An antibody Fv against Paenibacillus MutT

The surface that this antibody fragment covers on the DNA mismatch repair protein MutT, from Paenibacillus, is chemically mixed. A helix presents arginines beside glutamates, nearby loops carry further acidic side chains, and a tryptophan and two isoleucines form a nonpolar patch on the strands. All structures and binding effects described here are computed, not measured, and may be mistaken.

The target sequence is: MNKWTGCAAVCMNELHELLMVRARGIDGWLVPSGSLEVNETTEECCIRETREETGYEVEIVKQLYLKQKTTSTGIEIRTFYYEVKLVGGKVNIDDPDKDIYSVAWFSIDELNKITYAYEEDKDFLIEHVKKNQ

The starting Fv is: VH: EVQLQESGPSLVKPSQTLSLTCSVTGDSVTRNGWSWIRKFPGNKLEYMGYIYYDGRTVYHPSLKSRISITRDTSKNQYYLQLNSVTTEDTATYYCARRSLYYWGQGTSVTVSS VL: DIVLTQSPATLSVTPGDSVSLSCRASQSVLRGTHWYQQKSHESPRLLIKYSKVLESGIPSRFSGSGSGTDFTLSINSVETEDFGMYFCQQKFSSPWTFGGGTKLEIK

Computed backbone of the complex, before any changes:
């Protein structure tokens, strides 16, 4: 079975900036994200990955969409994107693998200029920030 | 600095339960995930399973009928229980944070009459 | 389970030789394999993750490559402290699995 299921958190602060991270082995910025664990719902995955990668505590607001694609090696990828709201915590990269090395909040102007790890996410994320201004 | 230390018996009789303790310093067992790995004679490694911060467990399918991983948050320890052992469970047992970046020193367990 | 097959089982070399250790997966793995070194009486040490990302503190003579099902750990100019066991690992599919290991020994 060549399937991967994961989650991604779309989190805005009160200044309408979007939470993003940098990870070793991945070029560019991405939202907090990761793979679903056994016995875990995709909503639980989203909350867990955000806490591990950034230190922020979040709550699920709603599912925004499901990204689906197949890699060149035949792996089917499904990523559940959730809108989340910040409910606590502070920046703390508690990543035991030391994969995450940067956490930042980007304004909409900055979102137009950064390099994205997944270029298919760019327009979606920018539109989301615009709609919630 | 995160440190892990295994403790428990070095000899267990067949059909008994192997019980091991991992003591954690420099981190909390209520954060992230905590795992057990074993290395058989002949240098084969097996990822046995882990317990996550919220108490969920994931076990290797071949072990799920006999394995239990639990924790005691007040002692900052987590535990392995492996029921109904046979000589094929003879191995060096390691505790490790789920990422496998931090490992304990390992403890050798022999299953023999 | 994803089976990782490492070859050769034993590799005998003289310090200064350059070597490559192979890891082949029974199916494609997303983001590749991780590599560990284990010396006698020590715990495994992470060398490389995601096939090619060298861990901090690991000498630059170690490198990794590969994608899909075929992965390689390379050591350029083996040093005496490099002798020991080398394991590849996948974290793509549960259960996480290790290869059978390659023993790097002095000739």
């Amino acid at each position: 079975m060549n399937k991967w299921t994961g989650c991604a958190a779309v989190c805005m602060n009160e200044l309408h900036e979007l939470l993003m991270v940098r990870a070793r082995g991945i070029d560019g910025w991405l939202v907090p994200s990761g793979s679903l664990e056994v016995n875990e719902t995709t909503e639980e995955c989203c909350i867990r990955e955000t806490r591990e990668e950034t230190g922020y505590e979040v709550e699920i607001v709603k599912q925004l969409y499901l990204k689906q694609k197949t890699t060149s090696t035949g792996i089917e990828i499904r990523t559940f994107y959730y809108e989340v709201k910040l409910v606590g915590g502070k920046v703390n990269i508690d990543d035991p693998d030391k994969d995450i090395y940067s956490v930042a909040w980007f304004s909409i102007d900055e979102l137009n200029k950064i390099t994205y790890a997944y270029e298919e996410d760019k327009d979606f994320l920018i539109e989301h920030v615009k709609k919630n201004q | 600095e995160v440190q892990l230390q295994e403790s428990g018996p070095s000899l267990v009789k067949p059909s008994q339960t192997l019980s091991l303790t991992c003591s954690v310093t420099g981190d909390s067992v209520t954060r992230n995930g905590w795992s057990w790995i074993r290395k058989f004679p002949g240098n084969k490694l097996e990822y046995m399973g882990y317990i996550y911060y919220d108490g969920r467990t994931v076990y290797h399918p071949s072990l799920k009928s006999r394995i239990s991983i639990t924790r005691d948050t007040s002692k900052n320890q987590y535990y392995l229980q492996l029921n109904s052992v046979t000589t094929e469970d003879t191995a060096t047992y390691y505790c490790a944070r789920r990422s496998l970046y931090y490992w304990g020193q390992g403890t050798s367990v022999t299953v023999s009459s | 389970d994803i089976v990782l097959t490492q070859s050769p089982a034993t590799l005998s070399v003289t310090p200064g030789d350059s070597v490559s250790l192979s890891c082949r997966a029974s199916q494609s793995v997303l983001r590749g394999t991780h590599w560990y070194q284990q010396k006698s009486h020590e715990s495994p040490r992470l060398l490389i993750k995601y096939s090619k990302v060298l861990e901090s503190g690991i000498p630059s003579r170690f490198s990794g490559s590969g994608s899909g099902t075929d992965f390689t750990l390379s050591i350029n100019s083996v040093e005496t402290e490099d002798f020991g066991m080398y394991f590849c690992q996948q974290k793509f599919s549960s259960p996480w699995t290790f290869g059978g290991g390659t023993k790097l020994e002095i000739k």

HC and LC mark the binder's heavy and light chains, each numbered sequentially, and residues without a prefix belong to the target. The starting Fv is the initial running best.

After HC R31N, HC Y53I and LC S94T, the binder is predicted to show a large loss in affinity. HC R31, in CDR-H1, forms a salt bridge with D94 that neutral asparagine cannot keep, and HC Y53, in CDR-H2, lies against R48 and R51. LC S94 only grazes V38. The new complex cannot be modelled reliably, and the three effects cannot be separated.

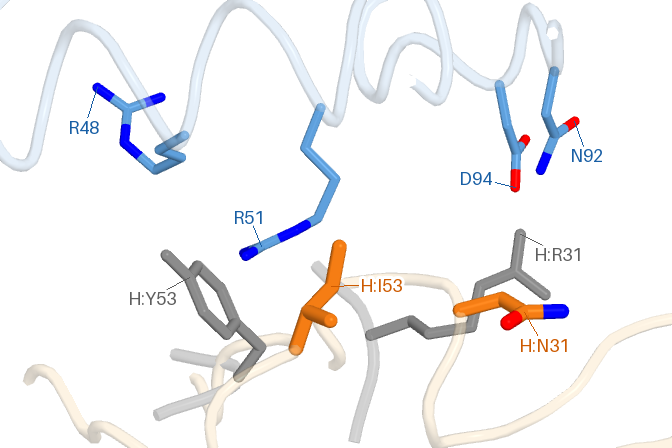
HC Y53I and HC R31N with R48, R51, N92 and D94, showing old side chains in gray, new ones in orange and target residues in blue. Only one of the repeated predictions is pictured each time, with dashes for its possible hydrogen bonds; the discussion ignores those that don't recur across predictions.

Against the target, HC Y52M, HC R56F and LC F92Y make for a much worse predicted binder, with no dependable binding geometry. Methionine lacks the hydroxyl that links HC Y52 to E52, and phenylalanine cannot reproduce the salt bridges from HC R56 to E40 and E44. LC F92, in CDR-L3, rests on W4 and I75, where an added hydroxyl may be awkward.

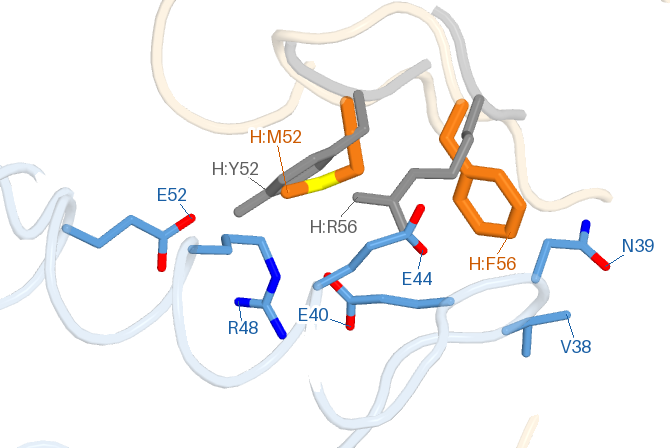
HC R56F and HC Y52M, laid onto the earlier design's pose, with V38, N39, E40, E44, R48 and E52.

Carrying LC R31M and LC Y50N, the binder is expected to attach less firmly. LC R31, in CDR-L1, hydrogen-bonds to the R24 backbone and leans on I26, while LC Y50, in CDR-L2, covers D99 and hydrogen-bonds to it. The new placement is uncertain, but methionine offers no equivalent donor and asparagine may be too short.

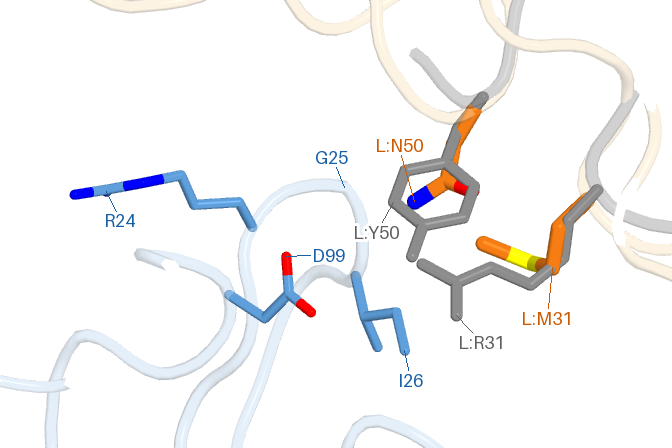
LC R31M and LC Y50N with R24, G25, I26 and D99.

It would seem that HC Y53K, LC Q27W and LC F92L leave predicted affinity far lower, and the model settles on no clear arrangement. Lysine brings positive charge toward R48 and R51, and leucine withdraws a ring from W4 and I75. Tryptophan adds bulk where LC Q27 merely brushes N2. Any of these could contribute.

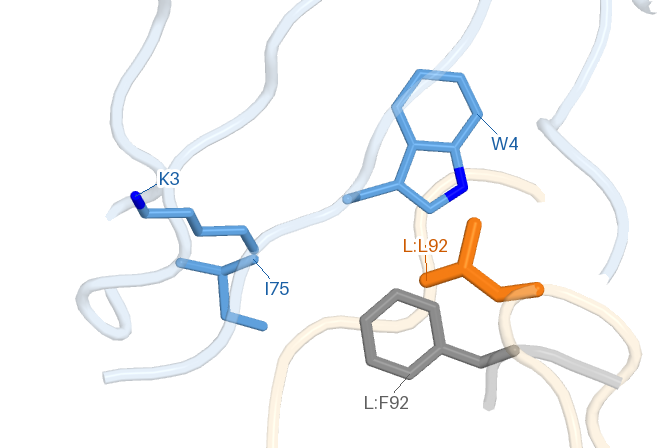
LC F92L with K3, W4 and I75.

With LC L30F and LC Y50V, the design shows a computed loss in affinity relative to the running best. LC L30 nestles among W4, I75 and I77, where a rigid ring may fit poorly, and valine cannot hydrogen-bond to D99. Without a trustworthy structure, both explanations remain inferences.

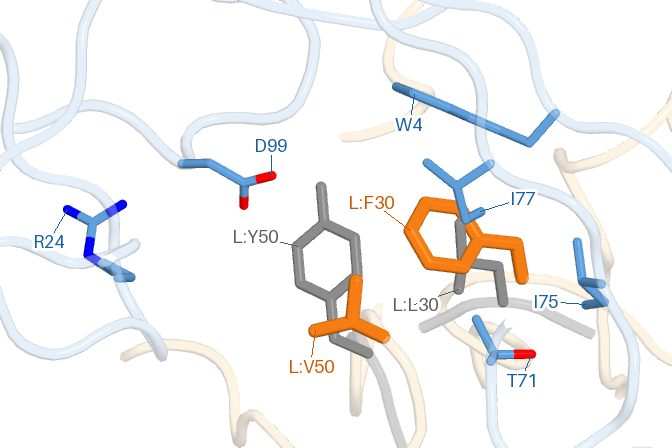
LC L30F and LC Y50V with W4, R24, T71, I75, I77 and D99.

HC N32S and HC R56G make for a much worse binder in the model, which cannot place it securely. Serine shortens a side chain that rests on P96. Glycine removes the salt bridges to E40 and E44 and a hydrogen bond to the N39 backbone. Both designs lacking HC R56 fare badly, though neither isolates it.

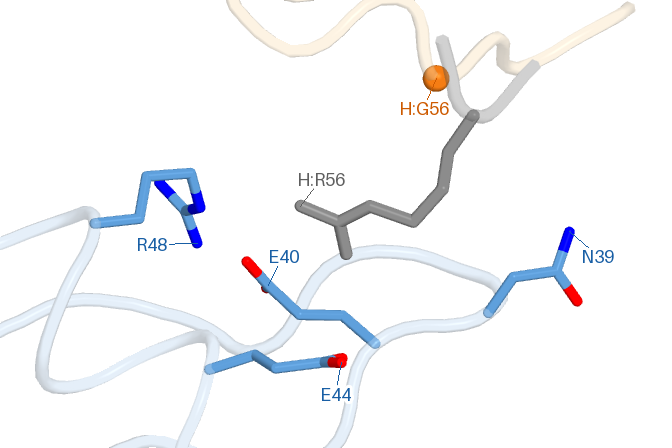
HC R56G with N39, E40, E44 and R48.

Carrying HC Y53E and LC S94D, the binder is predicted to attach far less firmly, and its orientation is unresolved. Glutamate might seem a natural partner for R48 and R51, but it gives up the broad ring that lies against them. Aspartate meanwhile puts charge near nonpolar V38, and two added acids may be unwelcome on a largely acidic surface.

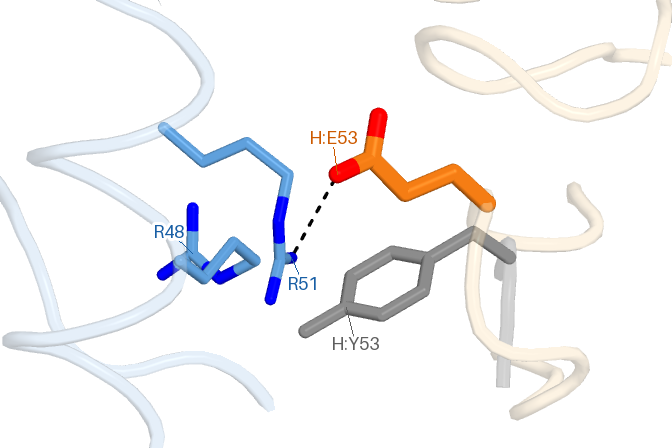
HC Y53E with R48 and R51.

LC R31Y would seem to leave modelled affinity far lower. Here a single replacement is responsible. No reliable complex emerges, but tyrosine probably cannot match the way flexible arginine runs along I26 and donates a hydrogen bond to the R24 backbone.

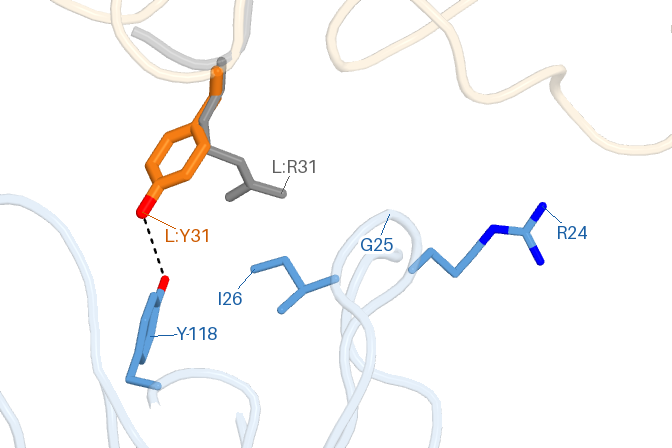
LC R31Y with R24, G25, I26 and Y118.

After HC Y52S, LC R31G and LC S56V, a loss in affinity is predicted, with no well-defined docking. Serine is probably too short to lie on R48 and reach E52, and glycine gives up the side-chain contacts with R24 and I26. LC S56 has no persistent contact to lose.

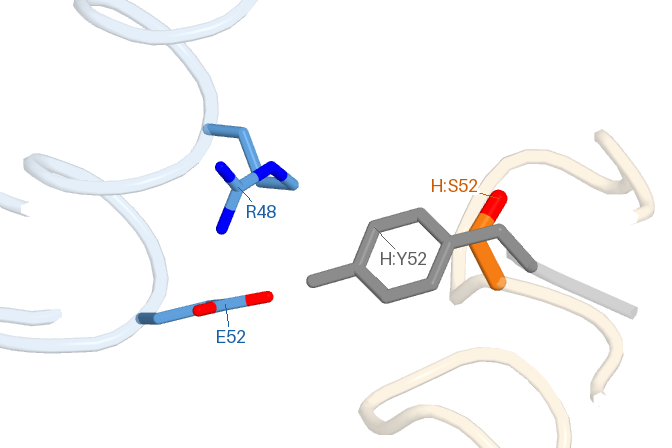
HC Y52S with R48 and E52.

Against the target, HC Y52Q makes for a better predicted binder, and this design becomes the running best. Glutamine still rests on R48 but hydrogen-bonds to E37, whereas tyrosine reaches E52. The position apparently suits a side chain long enough to pack and polar enough to engage a carboxylate, a combination that methionine and serine lack.

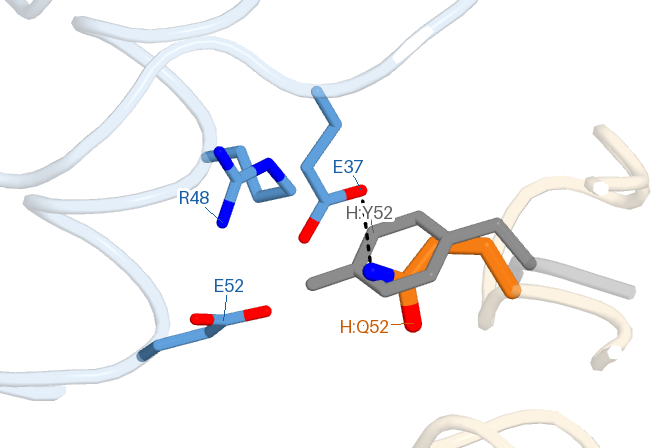
HC Y52Q with E37, R48 and E52.

Carrying LC V53L and LC S94Y as well, the binder is expected to attach much more firmly, and both replacements are kept. Leucine, in CDR-L2, settles against R24 and G25, which valine hardly reaches. Tyrosine, in CDR-L3, turns a glancing contact with V38 into real packing. Elsewhere, LC E55 gains a salt bridge with R24 and HC Y101 a hydrogen bond to the D97 backbone, while LC K49 loses one to the K98 backbone. Fuller packing plausibly helps, although neither replacement can be credited alone.

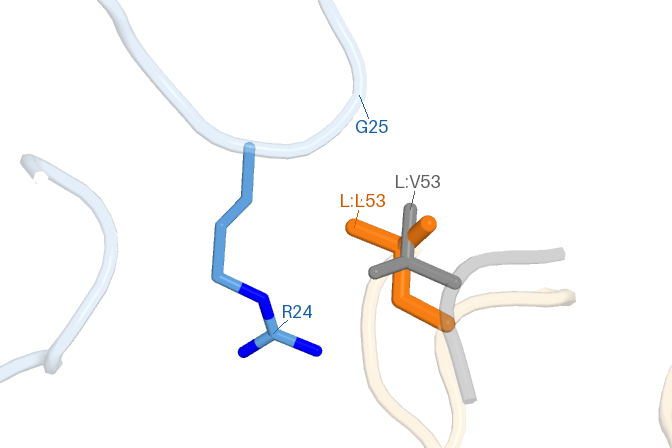
LC V53L with R24 and G25.

It would seem that HC V58L, LC S28V and LC L53I leave computed affinity far below the running best. The old side chains lie against V38, I75 and the R24–G25 loop, respectively. Modest changes in size and branching may spoil close fits, but the structure is too uncertain to show which.

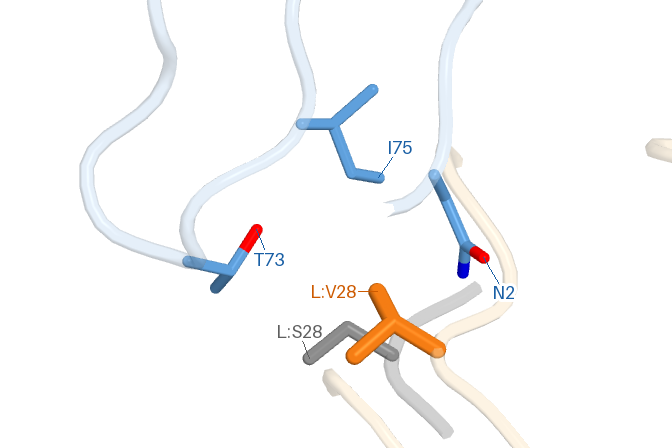
LC S28V with N2, T73 and I75.

After HC R98K, LC V29I and LC F92M, the binder shows a predicted gain in affinity and becomes the running best. Lysine, in CDR-H3, keeps the salt bridges to E37 and E52, loses one to D97 and remains near the like charge of R48. Isoleucine newly grazes I75, while methionine only skims N2, W4 and I75, the last two of which phenylalanine packs against. LC S28 gains a hydrogen bond to the T73 backbone. These mixed changes do not clearly explain the gain.

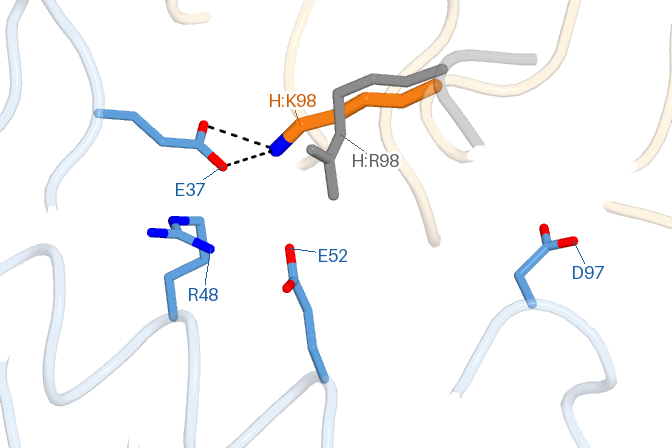
HC R98K with E37, R48, E52 and D97.

HC Y53N and LC L53V make for a worse predicted binder, and neither is kept. Asparagine loses R48 and scarcely meets R51. Valine retains R24 but leaves G25, and the salt bridge from LC E55 to R24 disappears. A new hydrogen bond from HC Q52 to E52 apparently does not make up for these losses.

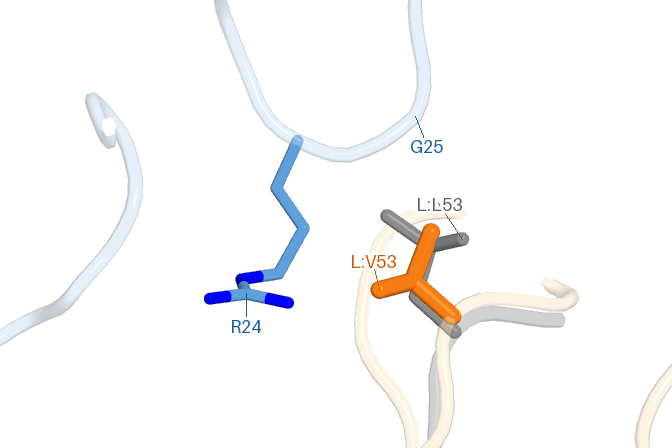
LC L53V with R24 and G25.

The best design overall carries HC Y52Q and R98K with LC V29I, V53L, F92M and S94Y. Its interface is modelled with confidence, and its predicted binding is far better than that of the starting Fv.

Its sequence is: VH: EVQLQESGPSLVKPSQTLSLTCSVTGDSVTRNGWSWIRKFPGNKLEYMGYIQYDGRTVYHPSLKSRISITRDTSKNQYYLQLNSVTTEDTATYYCARKSLYYWGQGTSVTVSS VL: DIVLTQSPATLSVTPGDSVSLSCRASQSILRGTHWYQQKSHESPRLLIKYSKLLESGIPSRFSGSGSGTDFTLSINSVETEDFGMYFCQQKMSYPWTFGGGTKLEIK

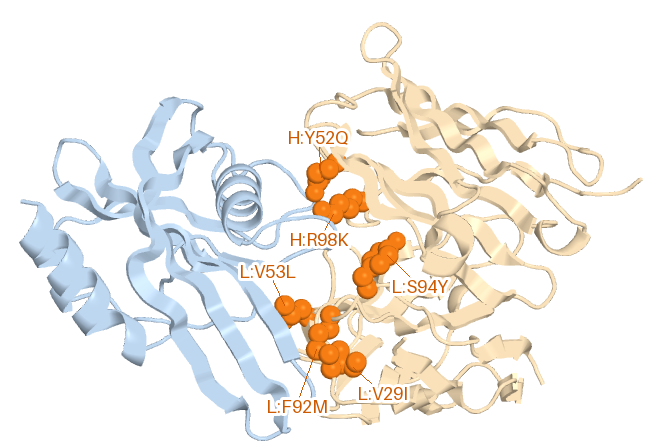
The whole final complex, with the target pale blue, the binder pale orange and side chains that differ from the start as orange spheres.

On the helix and its adjoining loop, the predictions favor positive charge at HC 56 for E40 and E44 and at HC 98 for E37 and E52, glutamine at HC 52 for E37, and tyrosine at HC 53 against R48 and R51. Across the other loops, they favor arginine at LC 31, tyrosine at LC 50 for D99, leucine at LC 53 against R24 and G25, and tyrosine at LC 94 beside HC V58 on V38. LC L30 and small LC S28 serve the nonpolar patch, while CDR-H3 covers P96 and D97.

The predictions disfavor removing these charged or hydrogen-bonding groups, shrinking HC Y53, or putting β-branched residues at LC 53. Most of this evidence comes from combined replacements, and only the preferences for glutamine over tyrosine at HC 52 and arginine over tyrosine at LC 31 rest on single changes.